Mutating a nanobody against a bacterial peptidase A2 domain protein

The starting design is a 115-residue nanobody for which prediction finds no reliable placement on its target, a bacterial peptidase A2 domain-containing protein. Nothing here is measured in a lab: all structures and outcomes are computed.

Target sequence: MGLFRVEIQVLPAVGDTVKTMSVLVDTGASYLALPGSLLTSLGYRPIDRQRVVFATGEAAVWDVAEVRVRLQGRERTVLAFLTPDGAPQLLGAQTLETFGLGVDPLGKRLIPVDAYLAYCS

Starting nanobody: EVQLVESGGGLVQTGDSLRLSCAASGSFLGTATSAWFRQAPGKQRELVARVNFAGSIKYADFAKVRFTISRDTAKQTVYLQMSSLRPEDTAVYYCAVGLLFSAYWGQGTQVTVSS

Backbone model:
Amino acid sequence: MGLFRVEIQVLPAVGDTVKTMSVLVDTGASYLALPGSLLTSLGYRPIDRQRVVFATGEAAVWDVAEVRVRLQGRERTVLAFLTPDGAPQLLGAQTLETFGLGVDPLGKRLIPVDAYLAYCS
Amino acid sequence: EVQLVESGGGLVQTGDSLRLSCAASGSFLGTATSAWFRQAPGKQRELVARVNFAGSIKYADFAKVRFTISRDTAKQTVYLQMSSLRPEDTAVYYCAVGLLFSAYWGQGTQVTVSS
Repeated sequence: MGLFRVEIQVLPAVGDTVKTMSVLVDTGASYLALPGSLLTSLGYRPIDRQRVVFATGEAAVWDVAEVRVRLQGRERTVLAFLTPDGAPQLLGAQTLETFGLGVDPLGKRLIPVDAYLAYCS
Repeated sequence: EVQLVESGGGLVQTGDSLRLSCAASGSFLGTATSAWFRQAPGKQRELVARVNFAGSIKYADFAKVRFTISRDTAKQTVYLQMSSLRPEDTAVYYCAVGLLFSAYWGQGTQVTVSS
């Protein structure tokens, strides 16, 4: 799997300041993962807390919020972990599905994904 | 593509020191958990040392005094300095990098410590 970054815009819940973020595409993650300090500063509040287990065996309990995101000209509300400072900033699988996007691993880019049922006659 | 290449292994004597290196492709090491694991013949793979994304370090009990993990984000390399090596440290040593929910592994480097 090729790791690559994409640019997203995080819209504020309160006020007018939009934040541009460079995030790693990581389909091992379900949700977007962004600094809790950033999301709180944009006016987001947690709606849930979840225990997460990392691939290295560590675990944590992280807050979750509903966050408005612009990606490739579309805006969607997605779930995001509020992460401690220093954690990787990630674009997860649910986020990609919400935007109708998949990963081109060879080209290291996001691509539109349509679901088609193909018949073989 | 994440590639991890370990180096620095070899045959050494009891009491010797070795420094293992793991070169990572791409610029991800600064935001990842970096770890060393080892596996001796017939045993399960076990953690040796880990530095997480916040810089917090954990050592296995056998490694606390004798081994030091470090990383150089400019070179995208993680290190394991091993000193006072013992025959029971004989194993294949694996570099691992974790991006929270995904982990990547190197092919391993053999360390053999003779009496």

Residues are numbered sequentially along each chain, not by an antibody scheme. Each trial mutates the baseline, the best design so far, and is compared with it.

Trial 1. The modeled complex suggests that proline in place of Leu29 (CDR1), with tryptophan in place of Phe53 (CDR2), tightens binding. The nanobody now settles into a defined position, with Pro29 against the target's Leu24 and Trp53 against its Phe54, Trp62, Gly86 and Ala87. Proline may stiffen its loop and tryptophan offers a broader ring, but their contributions cannot be separated. Both enter the baseline.

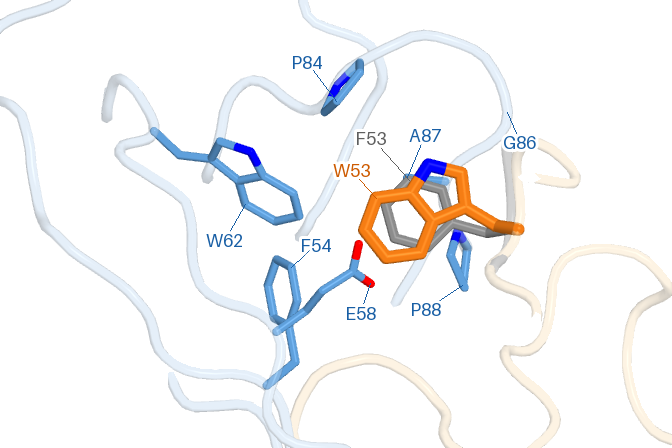
Tryptophan (orange) in place of the binder's Phe53 (gray), with target residues in blue, including Phe54, Trp62 and Gly86. These views use one predicted model apiece and draw its polar contacts as dashes; the text counts only contacts that most of the models share.

Trial 2. With aspartate in place of Leu100 and leucine in place of Tyr104, both in CDR3, predicted binding is severely impaired. The variant has no dependable pose. Leu100 had nestled among the target's Phe54, Trp62, Pro88 and Leu90, whereas Tyr104 only grazed its Met1 and Leu3. Burying a charge in that hydrophobic cluster is the likelier problem.

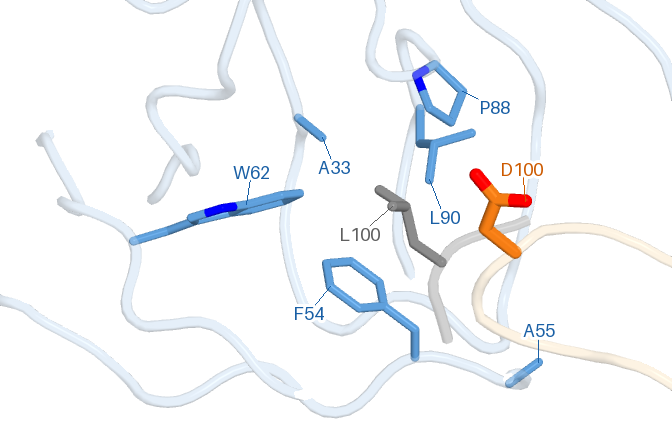
Aspartate in place of the binder's Leu100, with target Phe54, Trp62, Pro88 and Leu90.

Trial 3. For leucine in place of Arg50 (CDR2) and tyrosine in place of Phe101 (CDR3), modeled binding deteriorates sharply. No clear placement survives. Leucine cannot keep Arg50's salt bridge to the target's Glu58, and tyrosine adds a hydroxyl where Phe101 lay against the target's nonpolar Ala29, Val52, Phe54 and Phe81. Either could be costly.

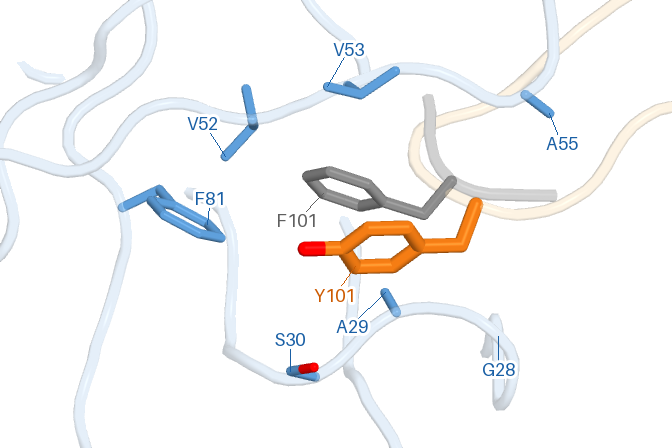
Tyrosine in place of the binder's Phe101, with target Ala29, Val52 and Phe81.

Trial 4. Modeling suggests that asparagine in place of Ser27 (CDR1), with histidine in place of Phe101, greatly loosens binding. The pose becomes uncertain. Ser27 only brushed the target's Leu3, so suspicion falls on histidine, a smaller and more polar ring in Phe101's hydrophobic site. That reading also fits the tyrosine variant, though neither ring is tested alone.

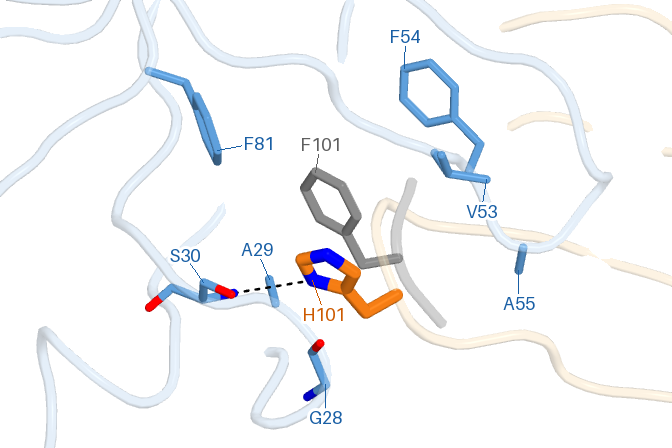
Histidine in place of the binder's Phe101, with target Ala29, Phe54 and Phe81.

Trial 5. The variant with asparagine in place of Thr33 (CDR1) is impaired in predicted binding. Thr33 had rested against the target's Thr56, and after this single mutation the nanobody cannot be placed with confidence. Asparagine lacks threonine's methyl group and is more polar, which suggests that this spot prefers a nonpolar surface.

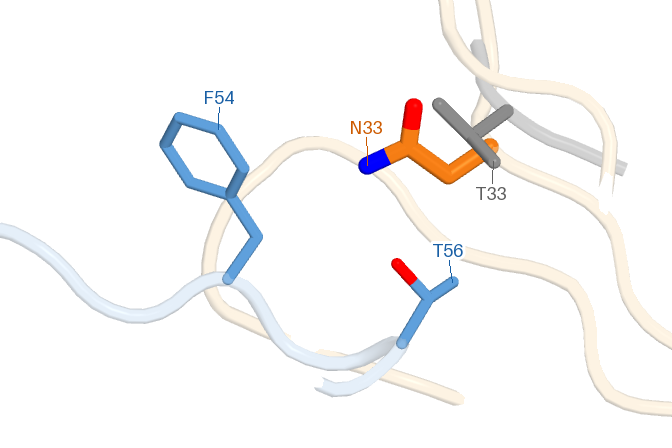
Asparagine in place of the binder's Thr33, with target Phe54 and Thr56.

Trial 6. With isoleucine in place of Leu99 and asparagine in place of Leu100, both in CDR3, computed binding deteriorates steeply. Again no reliable pose emerges. Leu99 had contacted the target's Leu3 and Leu24, and isoleucine, branching nearer the backbone, may fit them differently. Asparagine puts a polar amide into Leu100's hydrophobic cluster, hinting that even uncharged polarity is unwelcome there.

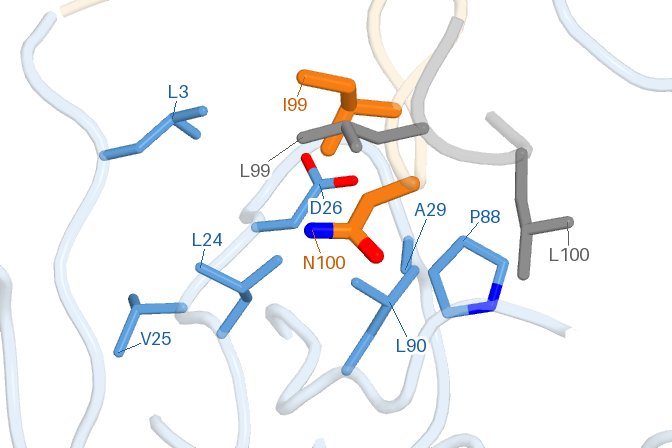
Isoleucine and asparagine in place of the binder's Leu99 and Leu100, overlaid on the baseline pose with target Leu3, Leu24, Pro88 and Leu90.

Trial 7. The model indicates that leucine in place of Thr31 (CDR1), with glutamate in place of Ala103 (CDR3), loosens binding substantially. The placement becomes unreliable, although both original residues were peripheral: Thr31 skimmed the target's Gly86 and Pro88, and Ala103 its Ala55. Such light contacts do not explain the result, though a charge beside Ala55 may be unfavorable.

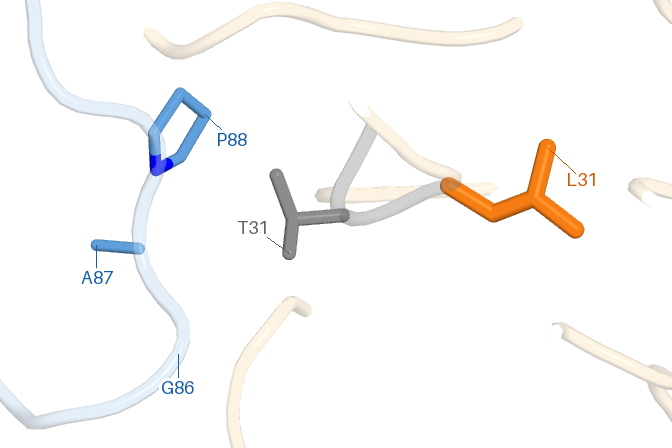
Leucine in place of the binder's Thr31, with target Gly86, Ala87 and Pro88.

Trial 8. With leucine in place of Ala103, predicted binding is improved. The longer nonpolar side chain turns a glancing touch on the target's Ala55 into real packing, a plausible source of the gain. The binder's Leu99 also reaches target Asp26 and Leu90, and its Phe101 backbone hydrogen-bonds to Asp26. Meanwhile, binder Thr33 loses target Thr56, and binder Trp53 leaves target Phe54 and Trp62. Leu103 joins the baseline.

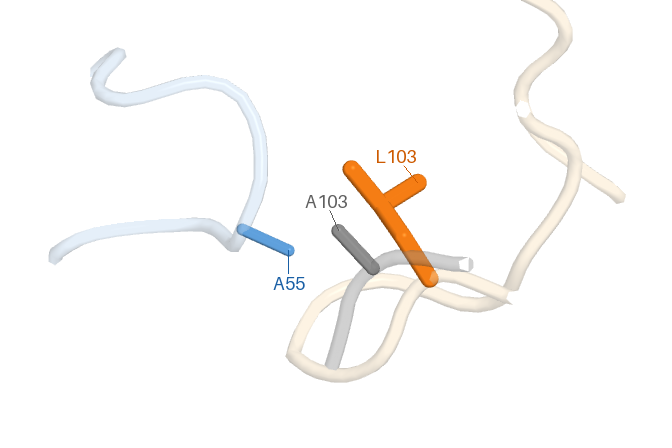
Leucine in place of the binder's Ala103, with target Ala55.

Trial 9. For isoleucine in place of Leu99 and asparagine in place of Ser102 (CDR3), modeled binding falls steeply. The variant lacks a trustworthy pose. Leu99 had spanned the target's Leu3, Leu24, Asp26 and Leu90, while Ser102 hydrogen-bonded to Asp26. Both mutations conserve chemistry but alter shape, so a close fit may matter here. Isoleucine has now fared badly twice, each time with a partner mutation.

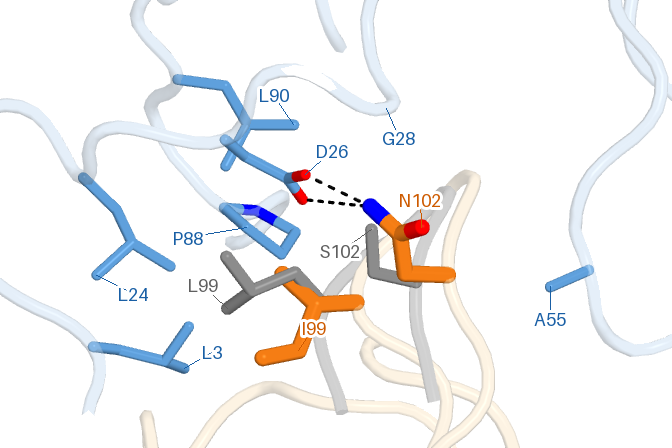
Isoleucine and asparagine in place of the binder's Leu99 and Ser102, with target Leu3, Leu24, Asp26 and Leu90.

Trial 10. The modeled complex suggests that glutamine in place of Gly30 (CDR1), with tryptophan in place of Tyr104, tightens binding. Tyr104 lay against the target's Leu3, whereas Trp104 covers both Leu3 and Met1 and hydrogen-bonds to the Met1 backbone. Neither glycine nor glutamine makes a consistent target contact. The larger ring is thus the more visible explanation, although glutamine could influence its loop. Both are carried forward.

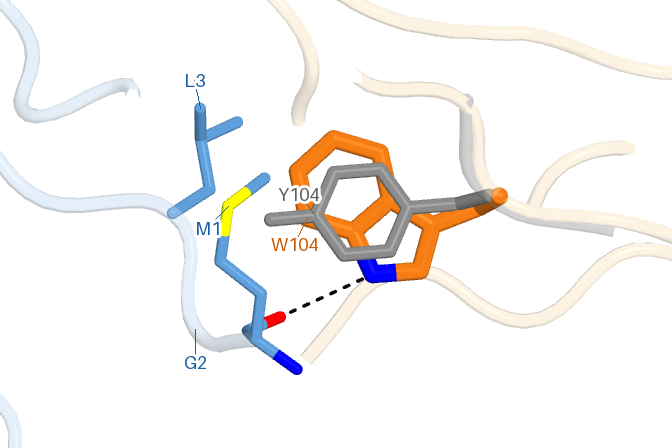
Tryptophan in place of the binder's Tyr104, with target Met1, Gly2 and Leu3.

Trial 11. The variant with phenylalanine in place of Leu100 is impaired in predicted binding. The ring keeps leucine's hydrophobic partners and the backbone hydrogen bond to target Ala55, and adds target Ala87. Its neighbors shift, however: binder Leu99 trades target Leu3 for Pro88, while binder Phe101 gains target Trp62 but loses target Val53 and its hydrogen bond to Asp26. The extra bulk may unsettle the loop in this baseline.

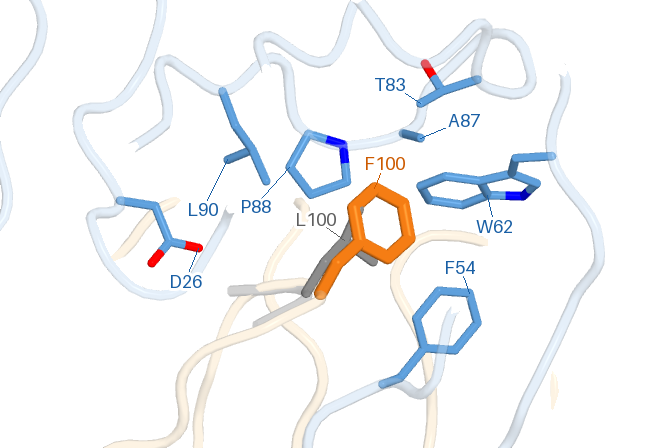
Phenylalanine in place of the binder's Leu100, with target Phe54, Trp62, Ala87, Pro88 and Leu90.

Trial 12. With phenylalanine in place of both Thr33 and Leu100, computed binding improves. Thr33 only grazed the target's Thr56, but Phe33 lies against Thr56 and Phe54, while Phe100 makes the same contacts as in trial 11. In CDR1, Phe28 gains target Met1, Pro29 gains target Leu3, and Gln30 hydrogen-bonds to the target's Gly86 backbone. Binder Phe101 again loses its bond to target Asp26, so that loss is not decisive. Phe33 is the only difference from trial 11 and so accounts for the reversal, though it is never tested with Leu100. Both mutations enter the baseline.

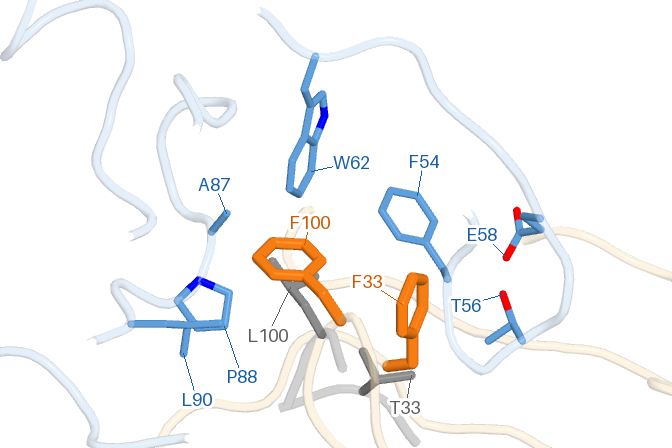
Phenylalanine in place of the binder's Thr33 and Leu100, with target Phe54, Thr56, Trp62 and Pro88.

Trial 13. Modeling suggests that leucine in place of Pro29, with asparagine in place of Phe33, greatly loosens binding. Leu29 finds no lasting partner where proline met the target's Leu3 and Leu24. Asn33 gives up target Phe54 and only brushes Thr56, and binder Gln30 loses its hydrogen bond. A new bond from binder Asn52 to target Glu58 apparently cannot compensate. The result agrees with trial 5, though removing proline may contribute too.

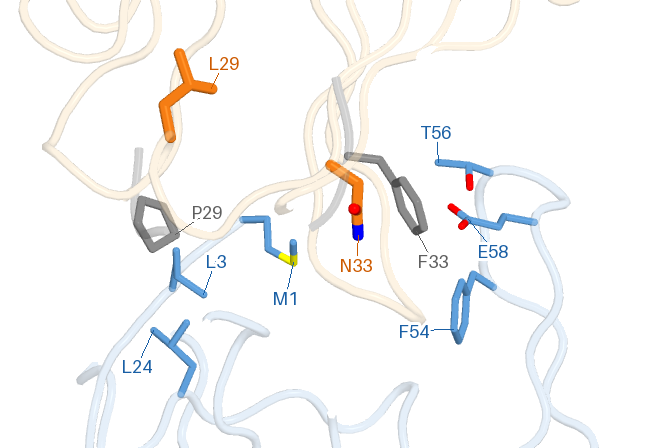
Leucine and asparagine in place of the binder's Pro29 and Phe33, with target Leu3, Leu24, Phe54 and Thr56.

Trial 14. With tryptophan in place of Thr31, predicted binding is essentially unchanged. Threonine lightly touched the target's Pro88, whereas tryptophan leans on its Leu3. However, the binder's Leu99, Phe28 and Gln30 lose target Leu3, Met1 and Pro88, respectively. The ring seems to exchange one set of contacts for another, and the baseline keeps Thr31.

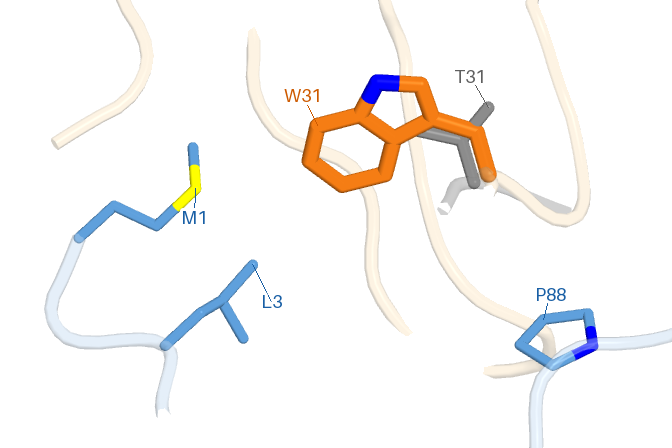
Tryptophan in place of the binder's Thr31, with target Met1, Leu3 and Pro88.

Trial 15. For phenylalanine in place of both Val97 and Leu99 in CDR3, modeled binding deteriorates sharply. Phe97 makes no stable target contact where valine skimmed Met1. Phe99 retains the target's Leu3, Leu24, Pro88 and Leu90 but loses Asp26, and binder Phe28 and Gln30 lose target Met1 and Pro88. These modest changes hardly explain so large a drop, though two added rings may crowd the loop.

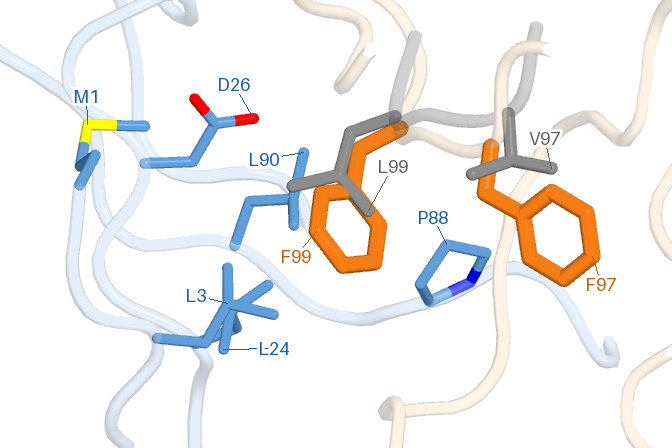
Phenylalanine in place of the binder's Val97 and Leu99, with target Met1, Leu3, Leu24 and Asp26.

Trial 16. The model indicates that glutamate in place of Gln30, with valine in place of Leu103, loosens binding substantially. Gln30 had hydrogen-bonded to the target's Gly86 backbone and rested on its Pro88. Glutamate, whose charged side chain cannot donate a hydrogen bond, merely grazes target Arg5 and Leu24. The shorter valine only just reaches target Ala55, and binder Phe33 loses target Phe54. Either mutation could be responsible.

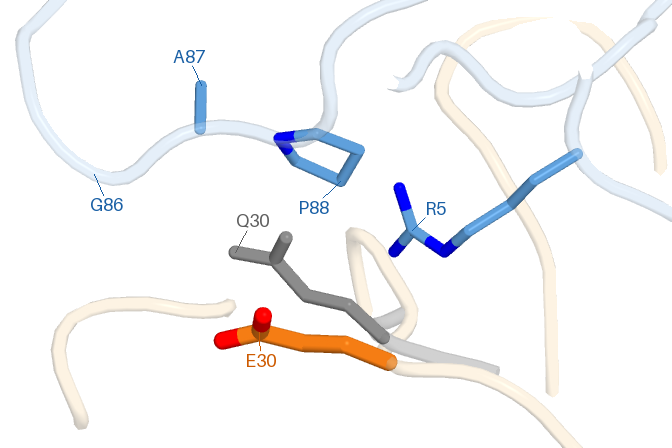
Glutamate in place of the binder's Gln30, with target Arg5, Gly86 and Pro88.

The best design overall comes from trial 12 and carries Pro29, Gln30, Phe33, Trp53, Phe100, Leu103 and Trp104. It has a confidently modeled interface and is predicted to bind far better than the start.

Final nanobody: EVQLVESGGGLVQTGDSLRLSCAASGSFPQTAFSAWFRQAPGKQRELVARVNWAGSIKYADFAKVRFTISRDTAKQTVYLQMSSLRPEDTAVYYCAVGLFFSLWWGQGTQVTVSS

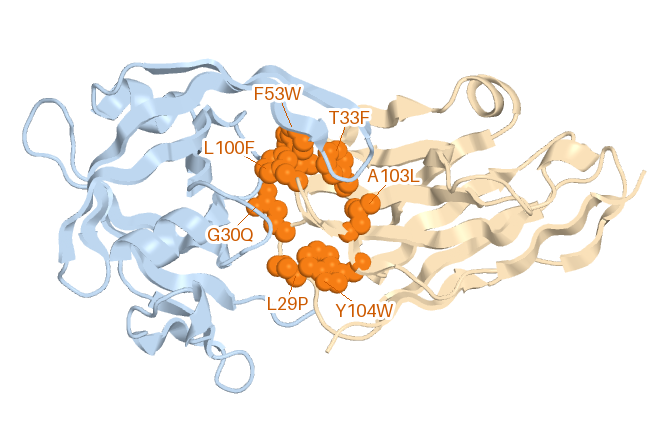
The final complex, with the target in pale blue, the binder in pale orange and the side chains that differ from the start as orange spheres.

The predictions favor a largely hydrophobic interface centered on the binder's CDR3. Position 99 suits leucine, which spans the target's Leu3, Leu24, Asp26, Pro88 and Leu90. Position 100 needs a nonpolar side chain against target Phe54, Trp62 and Pro88, with phenylalanine favored only alongside binder Phe33. Position 101 suits phenylalanine, among target Ala29, Val52, Phe54 and Phe81. At the edges, the models favor leucine at 103 against target Ala55 and tryptophan at 104 over target Met1 and Leu3.

In the other loops, the favored design sets proline at 29 against target Leu3 and Leu24, an aromatic ring at 33 against target Phe54 and Thr56, and tryptophan at 53 along target Pro84, Gly86 and Ala87. Its polar anchors include binder Gln30 bonding to the target's Gly86 backbone and binder Arg50 pairing with target Glu58.

The predictions disfavor asparagine at binder position 33. Less certainly, since these mutations come in pairs, they argue against polar groups at 100 and 101, negative charge at 30 and 103, and reshaping Leu99. Extra bulk appears to pay only when it adds packing without displacing too much of what neighboring residues already hold.